Mutating a minibinder against the CRISPR-associated protein Cse2

The surface of Cse2 considered here is mostly helical. It brings together the start of the chain, a short stretch from the middle, and two later helical segments joined by a loop, and it mixes charged, polar and hydrophobic side chains. The target comes from Marichromatium, and the binder is a helical miniprotein of 64 residues.

Target sequence: MAKDTQSQDDDQMQEFRDLHARHAALPNGLQAELRRVDHPDTLRDCAGLYRLFPGVRPTDQQLRQAFLLPWCKEVESAQPLAQRCAEHIHERRIIQMARDTAPQDLIAFRRLLIHLHSQAPVGWLEVARLAQFWSDRCKRRFVEDFYLNLYSLDQGDAA

Starting binder sequence: GLSPELQRRVISILRRAYAFGGLDNDPESYLEALRDQGFTAEEKEEIEAYVRNNPEEIRRRVRQ

Predicted complex (target, then binder):
């Protein structure tokens, strides 16, 4: 009997939590190496990548996750990422990231996470899912969520 | 057609994408979500045929 959708999603979320924990358990030197990369392809030269994904050749999805993971302090955040971006990041940067092609779009997104890392906690589970399904459709949805939050802030909506 | 095992993997991935909210109801959206999920080149060809030939079946199974 196939697992239902909720059970499969819970298993996937546990995999993301386990990945976050494996990163946190890396020696400090390996964590620092992963933070210093400036391009997703460079990750294939990092020993830490192969500790995050033992025994396998990491897929492009996994490479995207490893590229973003060092900048996600919390496993889960009470606030959506688009809300954090609306509070701290100028809309021009969001639009440019969404218009960039691969891999510049992901590089720009990482820079947003780095910016937020010094300002507000970023939750890994949401970022991991964005990295899993990273696409023009995901970026469009993220832009929509950003503007919904931005307009709420600008209108001073008491409701 | 696509083996039952590969169909289950495809539907599982698409259910995760749907639950996330980044999946439109069309074949191109399905293929985009499946692009980087570890399938071989041969599997990707088979999956594309399955997705393009069975969009309504996929929609029903993903939304269950």
């Amino acid at each position: 009997m196939a697992k239902d959708t909720q059970s499969q999603d819970d298993d996937q979320m546990q995999e993301f939590r386990d990945l976050h924990a494996r990163h946190a358990a890396l020696p400090n030197g390996l964590q620092a190496e992963l933070r210093r990369v400036d391009h997703p392809d460079t990750l294939r030269d990092c020993a830490g990548l192969y500790r995050l994904f033992p025994g396998v050749r990491p897929t492009d999805q996994q490479l995207r996750q490893a590229f973003l993971l060092p900048w996600c302090k919390e496993v889960e955040s009470a606030q959506p990422l688009a809300q954090r971006c609306a509070e701290h990041i100028h809309e021009r940067r969001i639009i440019q990231m969404a218009r960039d092609t691969a891999p510049q779009d992901l590089i720009a997104f990482r820079r947003l996470l780095i910016h937020l890392h010094s300002q507000a906690p970023v939750g890994w589970l949401e970022v991991a899912r964005l990295a899993q399904f990273w696409s023009d459709r995901c970026k469009r949805r993220f832009v929509e969520d950003f503007y919904l939050n931005l307009y709420s802030l600008d209108q001073g909506d008491a409701a | 057609g696509l083996s039952p095992e590969l169909q289950r993997r495809v539907i599982s991935i698409l259910r995760r994408a749907y639950a996330f909210g980044g999946l439109d109801n069309d074949p191109e959206s399905y293929l985009e979500a499946l692009r980087d999920q570890g399938f071989t080149a041969e599997e990707k060809e088979e999956i594309e045929a399955y997705v393009r030939n069975n969009p309504e079946e996929i929609r029903r199974r993903v939304r269950q």

All structures and changes in binding described here come from prediction, not from measurement. The starting binder has no reliable placement on the target. Each variant is made from the best design so far and compared with it, and every mutation is in the binder.

The first variant, Arg15Met + Asp26Glu + Gln37Glu, comes out behind in the prediction. It removes a positive charge from the first helix, lengthens an acid in one loop and adds an acid to another. Neither design docks convincingly, so contacts cannot explain the difference. The starting sequence stays.

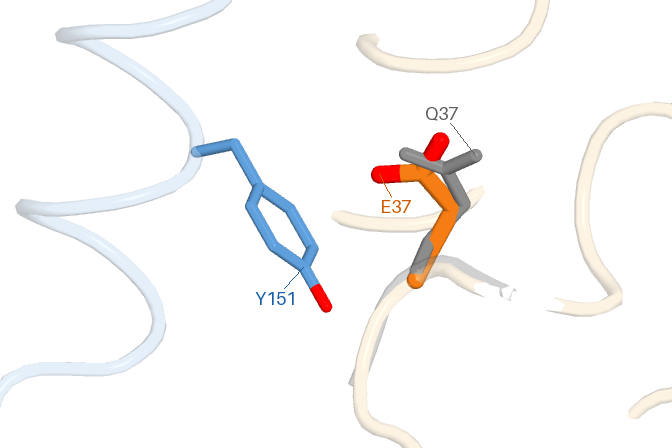
Gln37Glu near target Tyr151, with the old binder laid onto the new pose; close-ups show old side chains in gray, new ones in orange and target residues in blue. Each close-up shows one of several predicted models, with close polar atoms joined by dashes; a bond that most other predictions lack is treated as absent in the text.

Asp24Glu is predicted to boost binding. The binder now takes a definite position, in which this loop residue forms a salt bridge with target Arg137. Glutamate has the same charge as aspartate and one more methylene group, which may help it reach the arginine. This becomes the best design so far.

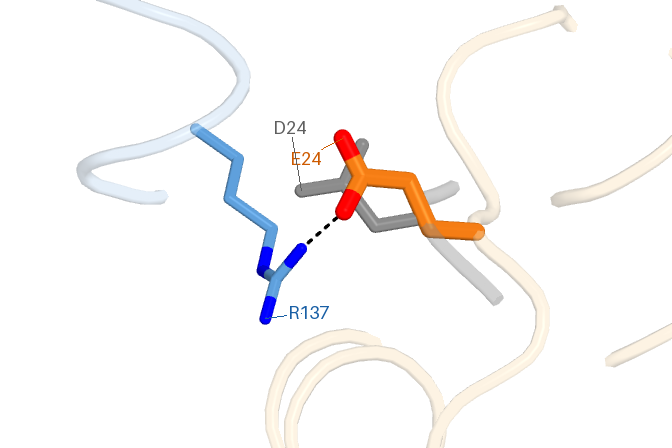
Asp24Glu with target Arg137.

With Asp36Gly, predicted binding is much weaker. Asp36, in the loop after the binder's second helix, lies against target Asp60 and Arg64, forms a salt bridge with Arg64, and shares a backbone hydrogen bond with target Gln61. Glycine removes the charge and loosens the backbone, and the model can no longer place the binder reliably. The bridge seems to outweigh any repulsion from Asp60, and the aspartate stays.

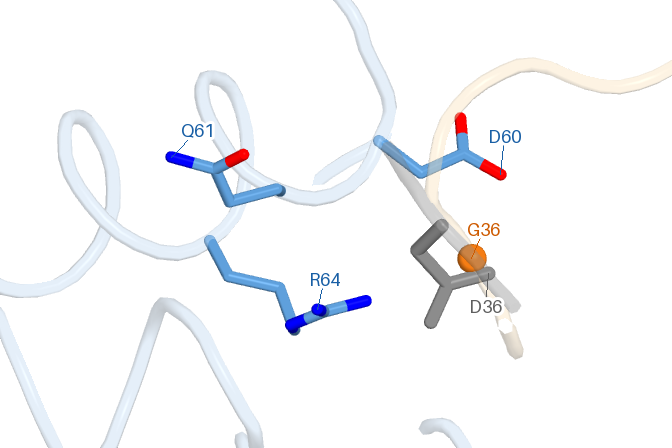
Asp36Gly with target Asp60, Gln61 and Arg64.

Arg15Lys + Ala17Asp + Asp36Leu falls far behind in the prediction, leaving no dependable docking. Beforehand, binder Arg15 hydrogen-bonds to the backbone of target Lys3 and rests against Thr5 and Gln8, while binder Ala17 touches target Phe133. The variant shortens the first side chain, puts a charge beside that aromatic ring, and removes the acid that pairs with target Arg64. Any of these could contribute, and none is kept.

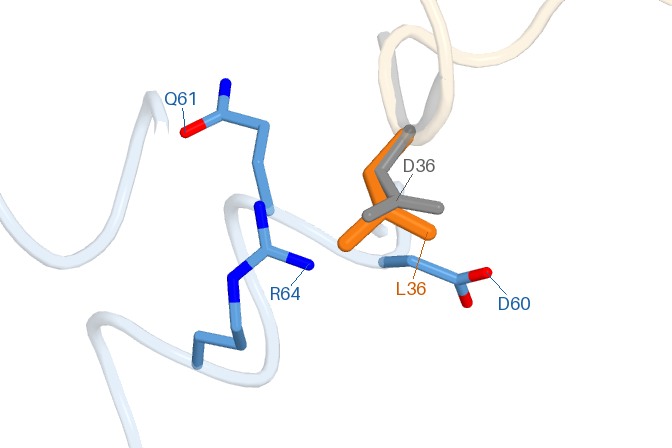
Asp36Leu with target Asp60, Gln61 and Arg64, the variant laid onto the earlier design's pose.

Ser29Gln is predicted to stabilize the complex greatly. In the second helix, serine only grazes target Arg137, whereas the longer glutamine lies against it. Binder Phe20 also gains contact with target Cys138 and Arg141, although Glu24 loses its salt bridge. Closer packing in this region probably more than repays that loss, and Gln29 is carried forward.

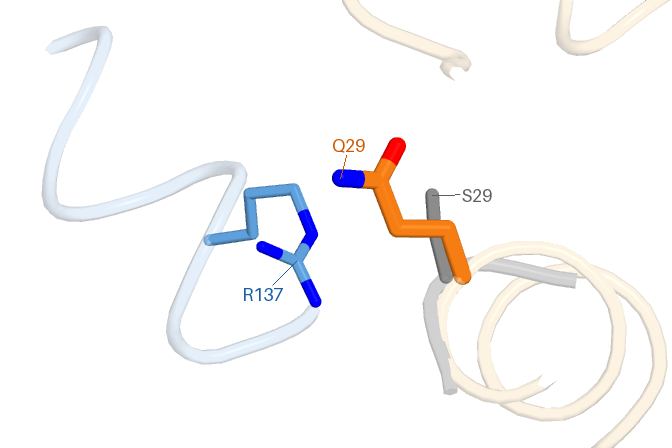
Ser29Gln with target Arg137.

Glu32Asp is predicted to diminish binding sharply. Glu32, also in the second helix, touches target Ser135 and forms a salt bridge with Arg137. Aspartate loses the bridge and hardly reaches Ser135, and binder Arg16 gives up a hydrogen bond to target Gln8. Since the charge is unchanged, reach is the likely problem. Glu32 stays.

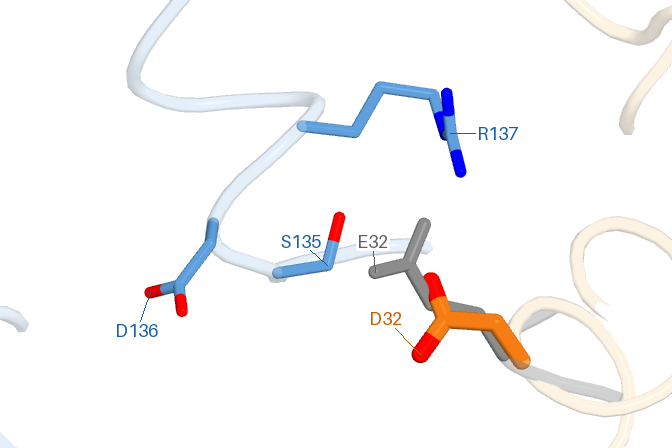
Glu32Asp with target Ser135, Asp136 and Arg137.

For Gly21Met, predicted binding is weaker. At the end of the first helix, methionine keeps glycine's backbone hydrogen bond to target Arg141 and adds packing against Phe133, Cys138 and Arg141. Elsewhere, binder Arg15 trades its contacts with target Lys3, Asp4 and Gln8 for a hydrogen bond to Thr5, and binder Arg16 gains a salt bridge with target Asp9. That rearrangement may offset the local gain, though the contacts give no clear answer. The variant is set aside.

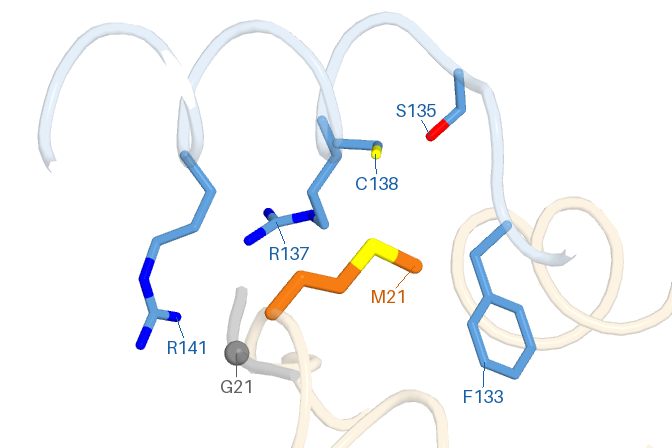
Gly21Met with target Phe133, Ser135, Arg137, Cys138 and Arg141, the old binder laid onto the new pose.

Ala19Leu + Gln29Asp + Asp36Ser is predicted to destabilize the complex severely, and the binder's position becomes uncertain. Binder Ala19 sits against target Asp9, with a backbone hydrogen bond to Arg129, and leucine may crowd that spot. The other mutations shorten the side chain lying along target Arg137 and remove the partner of target Arg64. Their effects cannot be separated, and all are dropped.

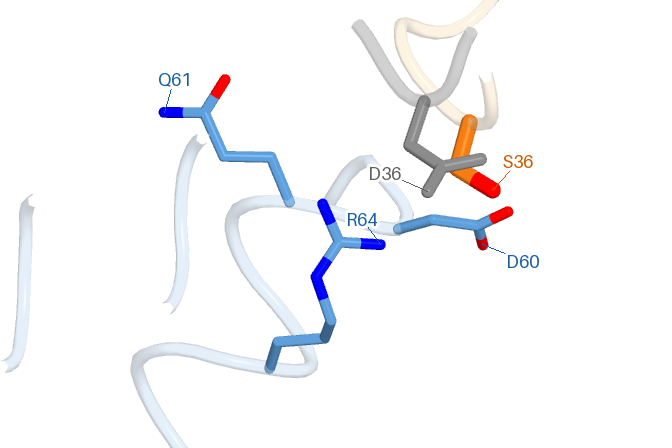
Asp36Ser with target Asp60, Gln61 and Arg64.

Arg16Ile + Gly21Met + Glu48Ala comes out ahead in the prediction, and the binder shifts on the target. Arg16 had hydrogen bonds to target Gln8 and Gln12 and a salt bridge with target Glu15. Isoleucine gives these up and nestles against Gln8, Asp9, Arg129 and Phe133. Met21 contacts target Phe133, Arg137, Cys138 and Arg141, and its backbone now bonds to Arg137. Position 48, in the third helix, has no lasting contact before or after.

Because Gly21Met alone weakens predicted binding, its companions evidently matter. Perhaps Ile16 allows a placement that suits the methionine, although an effect of Ala48 cannot be excluded. All three mutations enter the best design so far.

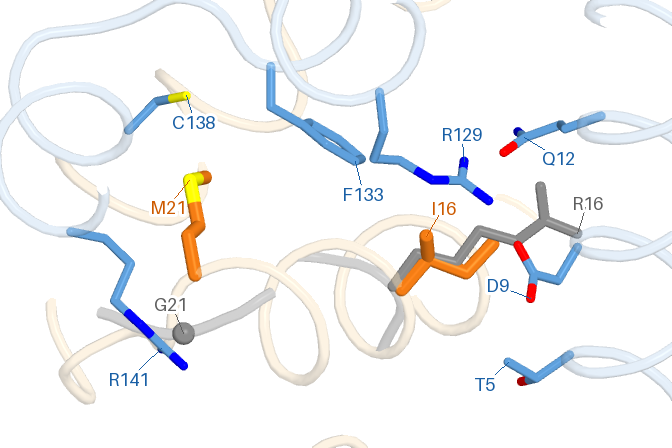
Arg16Ile and Gly21Met with target Thr5, Asp9, Gln12, Arg129, Phe133, Cys138 and Arg141, the old binder laid onto the new pose.

With Asp36Phe, predicted binding is far weaker. The ring lies against target Asp60 and Arg64, but the salt bridge to Arg64 and the backbone hydrogen bond to Gln61 disappear, while contacts shift elsewhere. Neither removing this side chain nor making it bulky is tolerated, which suggests that the acid itself matters. Asp36 is retained.

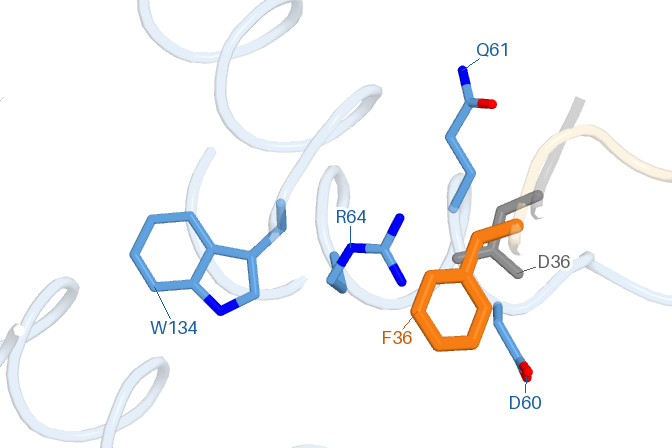
Asp36Phe with target Asp60, Gln61, Arg64 and Trp134.

Asn25Asp leaves predicted binding essentially unchanged. Neither residue at this loop position holds a contact with the target, so the new charge has no evident partner. Binder Gln29 regains its contact with target Arg137, while binder Arg15 and Arg61 let go of target Met1. The mutation is not adopted.

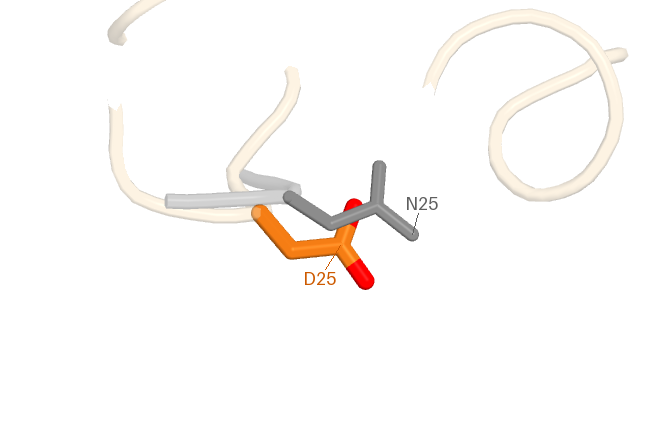
Asn25Asp, with no target residue close enough to be drawn.

Leu6Ala + Arg52Gln + Pro55Phe is predicted to boost binding. None of these positions, in the first and third helices, touches the target consistently in either design. Binder Gln29 settles against target Arg137, while binder Arg15 loses a hydrogen bond to target Thr5 and binder Arg61 loses contact with target Met1. These changes do not explain the gain. An effect on the binder's own fold is possible, since proline tends to disrupt helices, but no single mutation can be credited. All three are kept.

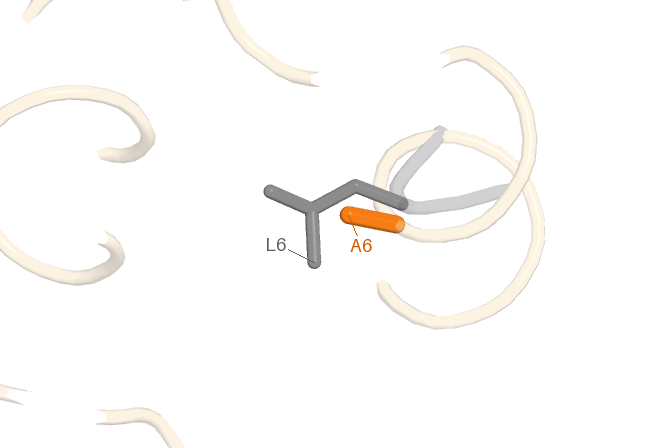
Leu6Ala, with no target residue close enough to be drawn.

Met21Arg + Glu24Lys + Gln29Met comes out far behind in the prediction, with no trustworthy placement. All three original residues contact target Arg137, with Glu24 again forming a salt bridge. The variant reverses that charge and puts another positive charge beside target Arg137 and Arg141. Repulsion is a plausible cause, though losing the glutamine may also count. The variant is discarded.

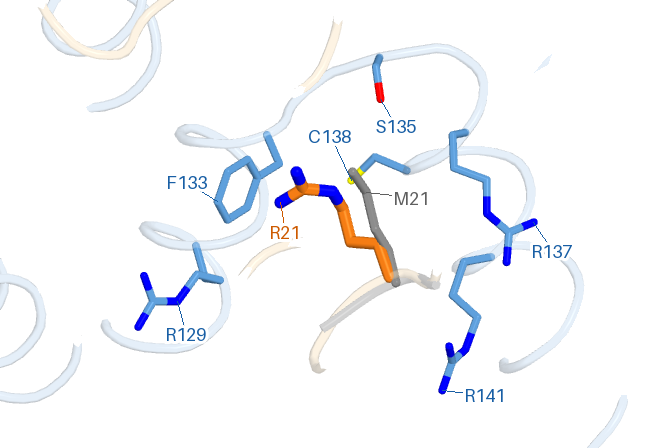
Met21Arg with target Arg129, Phe133, Ser135, Arg137, Cys138 and Arg141, the variant laid onto the earlier design's pose.

Ala17Gly + Glu32Arg + Ala33Arg is predicted to diminish binding greatly, and the docking becomes unreliable. Binder Ala17 rests on target Phe133, Ala33 just brushes that residue, and Glu32 touches target Ser135. Glycine removes a methyl group and may loosen the helix, while the arginines bring bulk and positive charge near target Arg137. The blame cannot be divided, and none is carried forward.

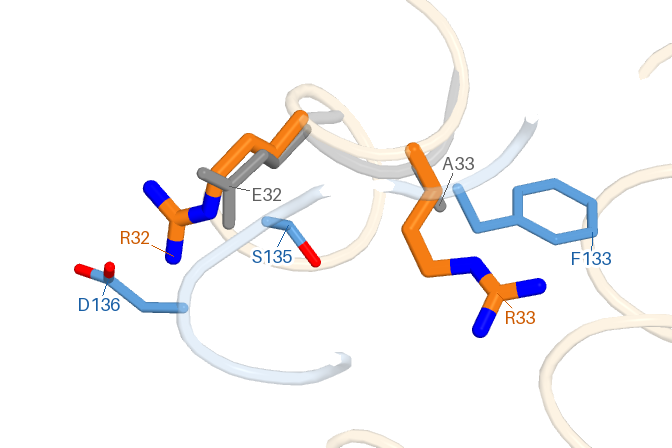
Glu32Arg and Ala33Arg with target Phe133, Ser135 and Asp136, the variant laid onto the earlier design's pose.

After Gln37Ile, predicted binding is much weaker. This loop glutamine hydrogen-bonds to target Gln132, including its backbone, and lies against Phe133. Isoleucine has no polar side-chain group to make those bonds and only skims target Gln61. Binder Phe20 gains contact with Phe133, apparently too little to compensate. Gln37 stays.

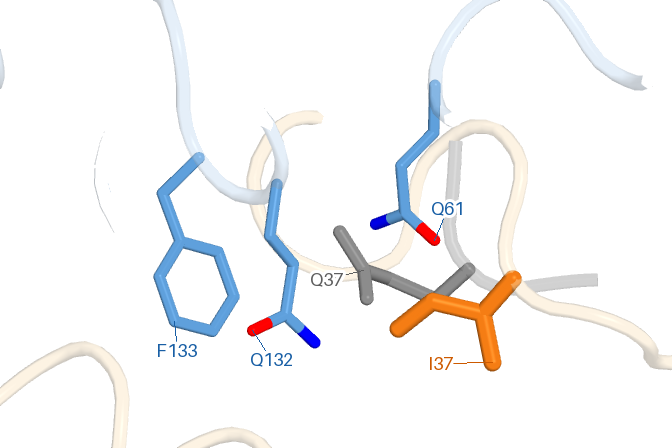
Gln37Ile with target Gln61, Gln132 and Phe133.

Ile16Leu + Gln29Asn + Arg61Tyr is predicted to destabilize the complex markedly. Leucine keeps contact with target Asp9 and Phe133 but loses Gln8 and Arg129, and the shorter asparagine scarcely reaches target Arg137. Tyrosine, in the third helix, lies closer against target Met1 than arginine did, while binder Asp36 loses its backbone bond to target Gln61. Shape and length probably matter even in conservative swaps, though none is tested alone here. The variant is not kept.

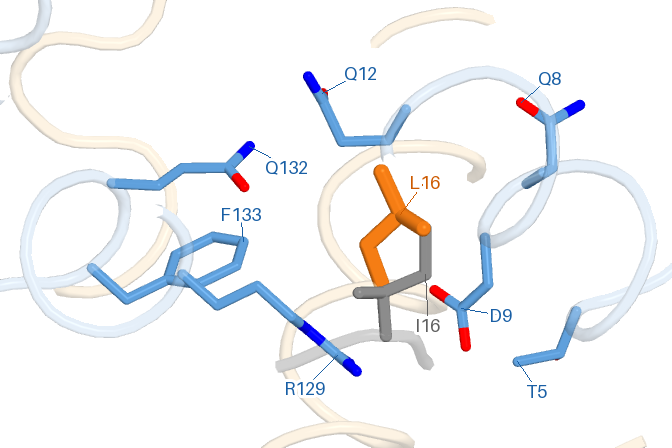
Ile16Leu with target Thr5, Gln8, Asp9, Gln12, Arg129, Gln132 and Phe133.

The best design overall carries Leu6Ala + Arg16Ile + Gly21Met + Asp24Glu + Ser29Gln + Glu48Ala + Arg52Gln + Pro55Phe. It comes out far ahead of the start in the prediction, and its interface is modelled with confidence.

Final binder sequence: GLSPEAQRRVISILRIAYAFMGLENDPEQYLEALRDQGFTAEEKEEIAAYVQNNFEEIRRRVRQ

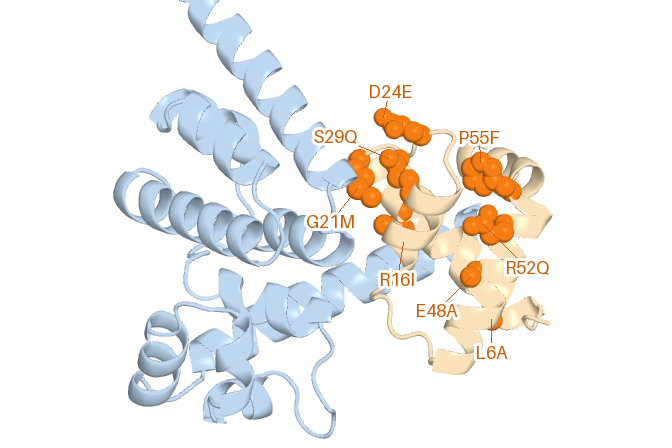
The whole final complex, with the target pale blue, the binder pale orange and side chains that differ from the start as orange spheres.

The predictions favor a binder that surrounds target Phe133 with nonpolar side chains, here Ile13, Ile16, Ala17 and Met21, with the methionine helpful only as part of a combination. Binder Phe20 extends this packing to target Arg129 and Leu130, while Ser12 and Arg15 cover the start of the target chain.

Around that center, they favor polar side chains with enough reach: glutamate at binder position 24 and glutamine at 29 for target Arg137, glutamate at 32 beside target Ser135, aspartate at 36 for target Arg64, and glutamine at 37 for target Gln132. The changes to avoid are shortening the side chains at 29 or 32, removing the acid at 36, making 37 hydrophobic and, judging from combined mutations, adding positive charge near target Arg137 and Arg141.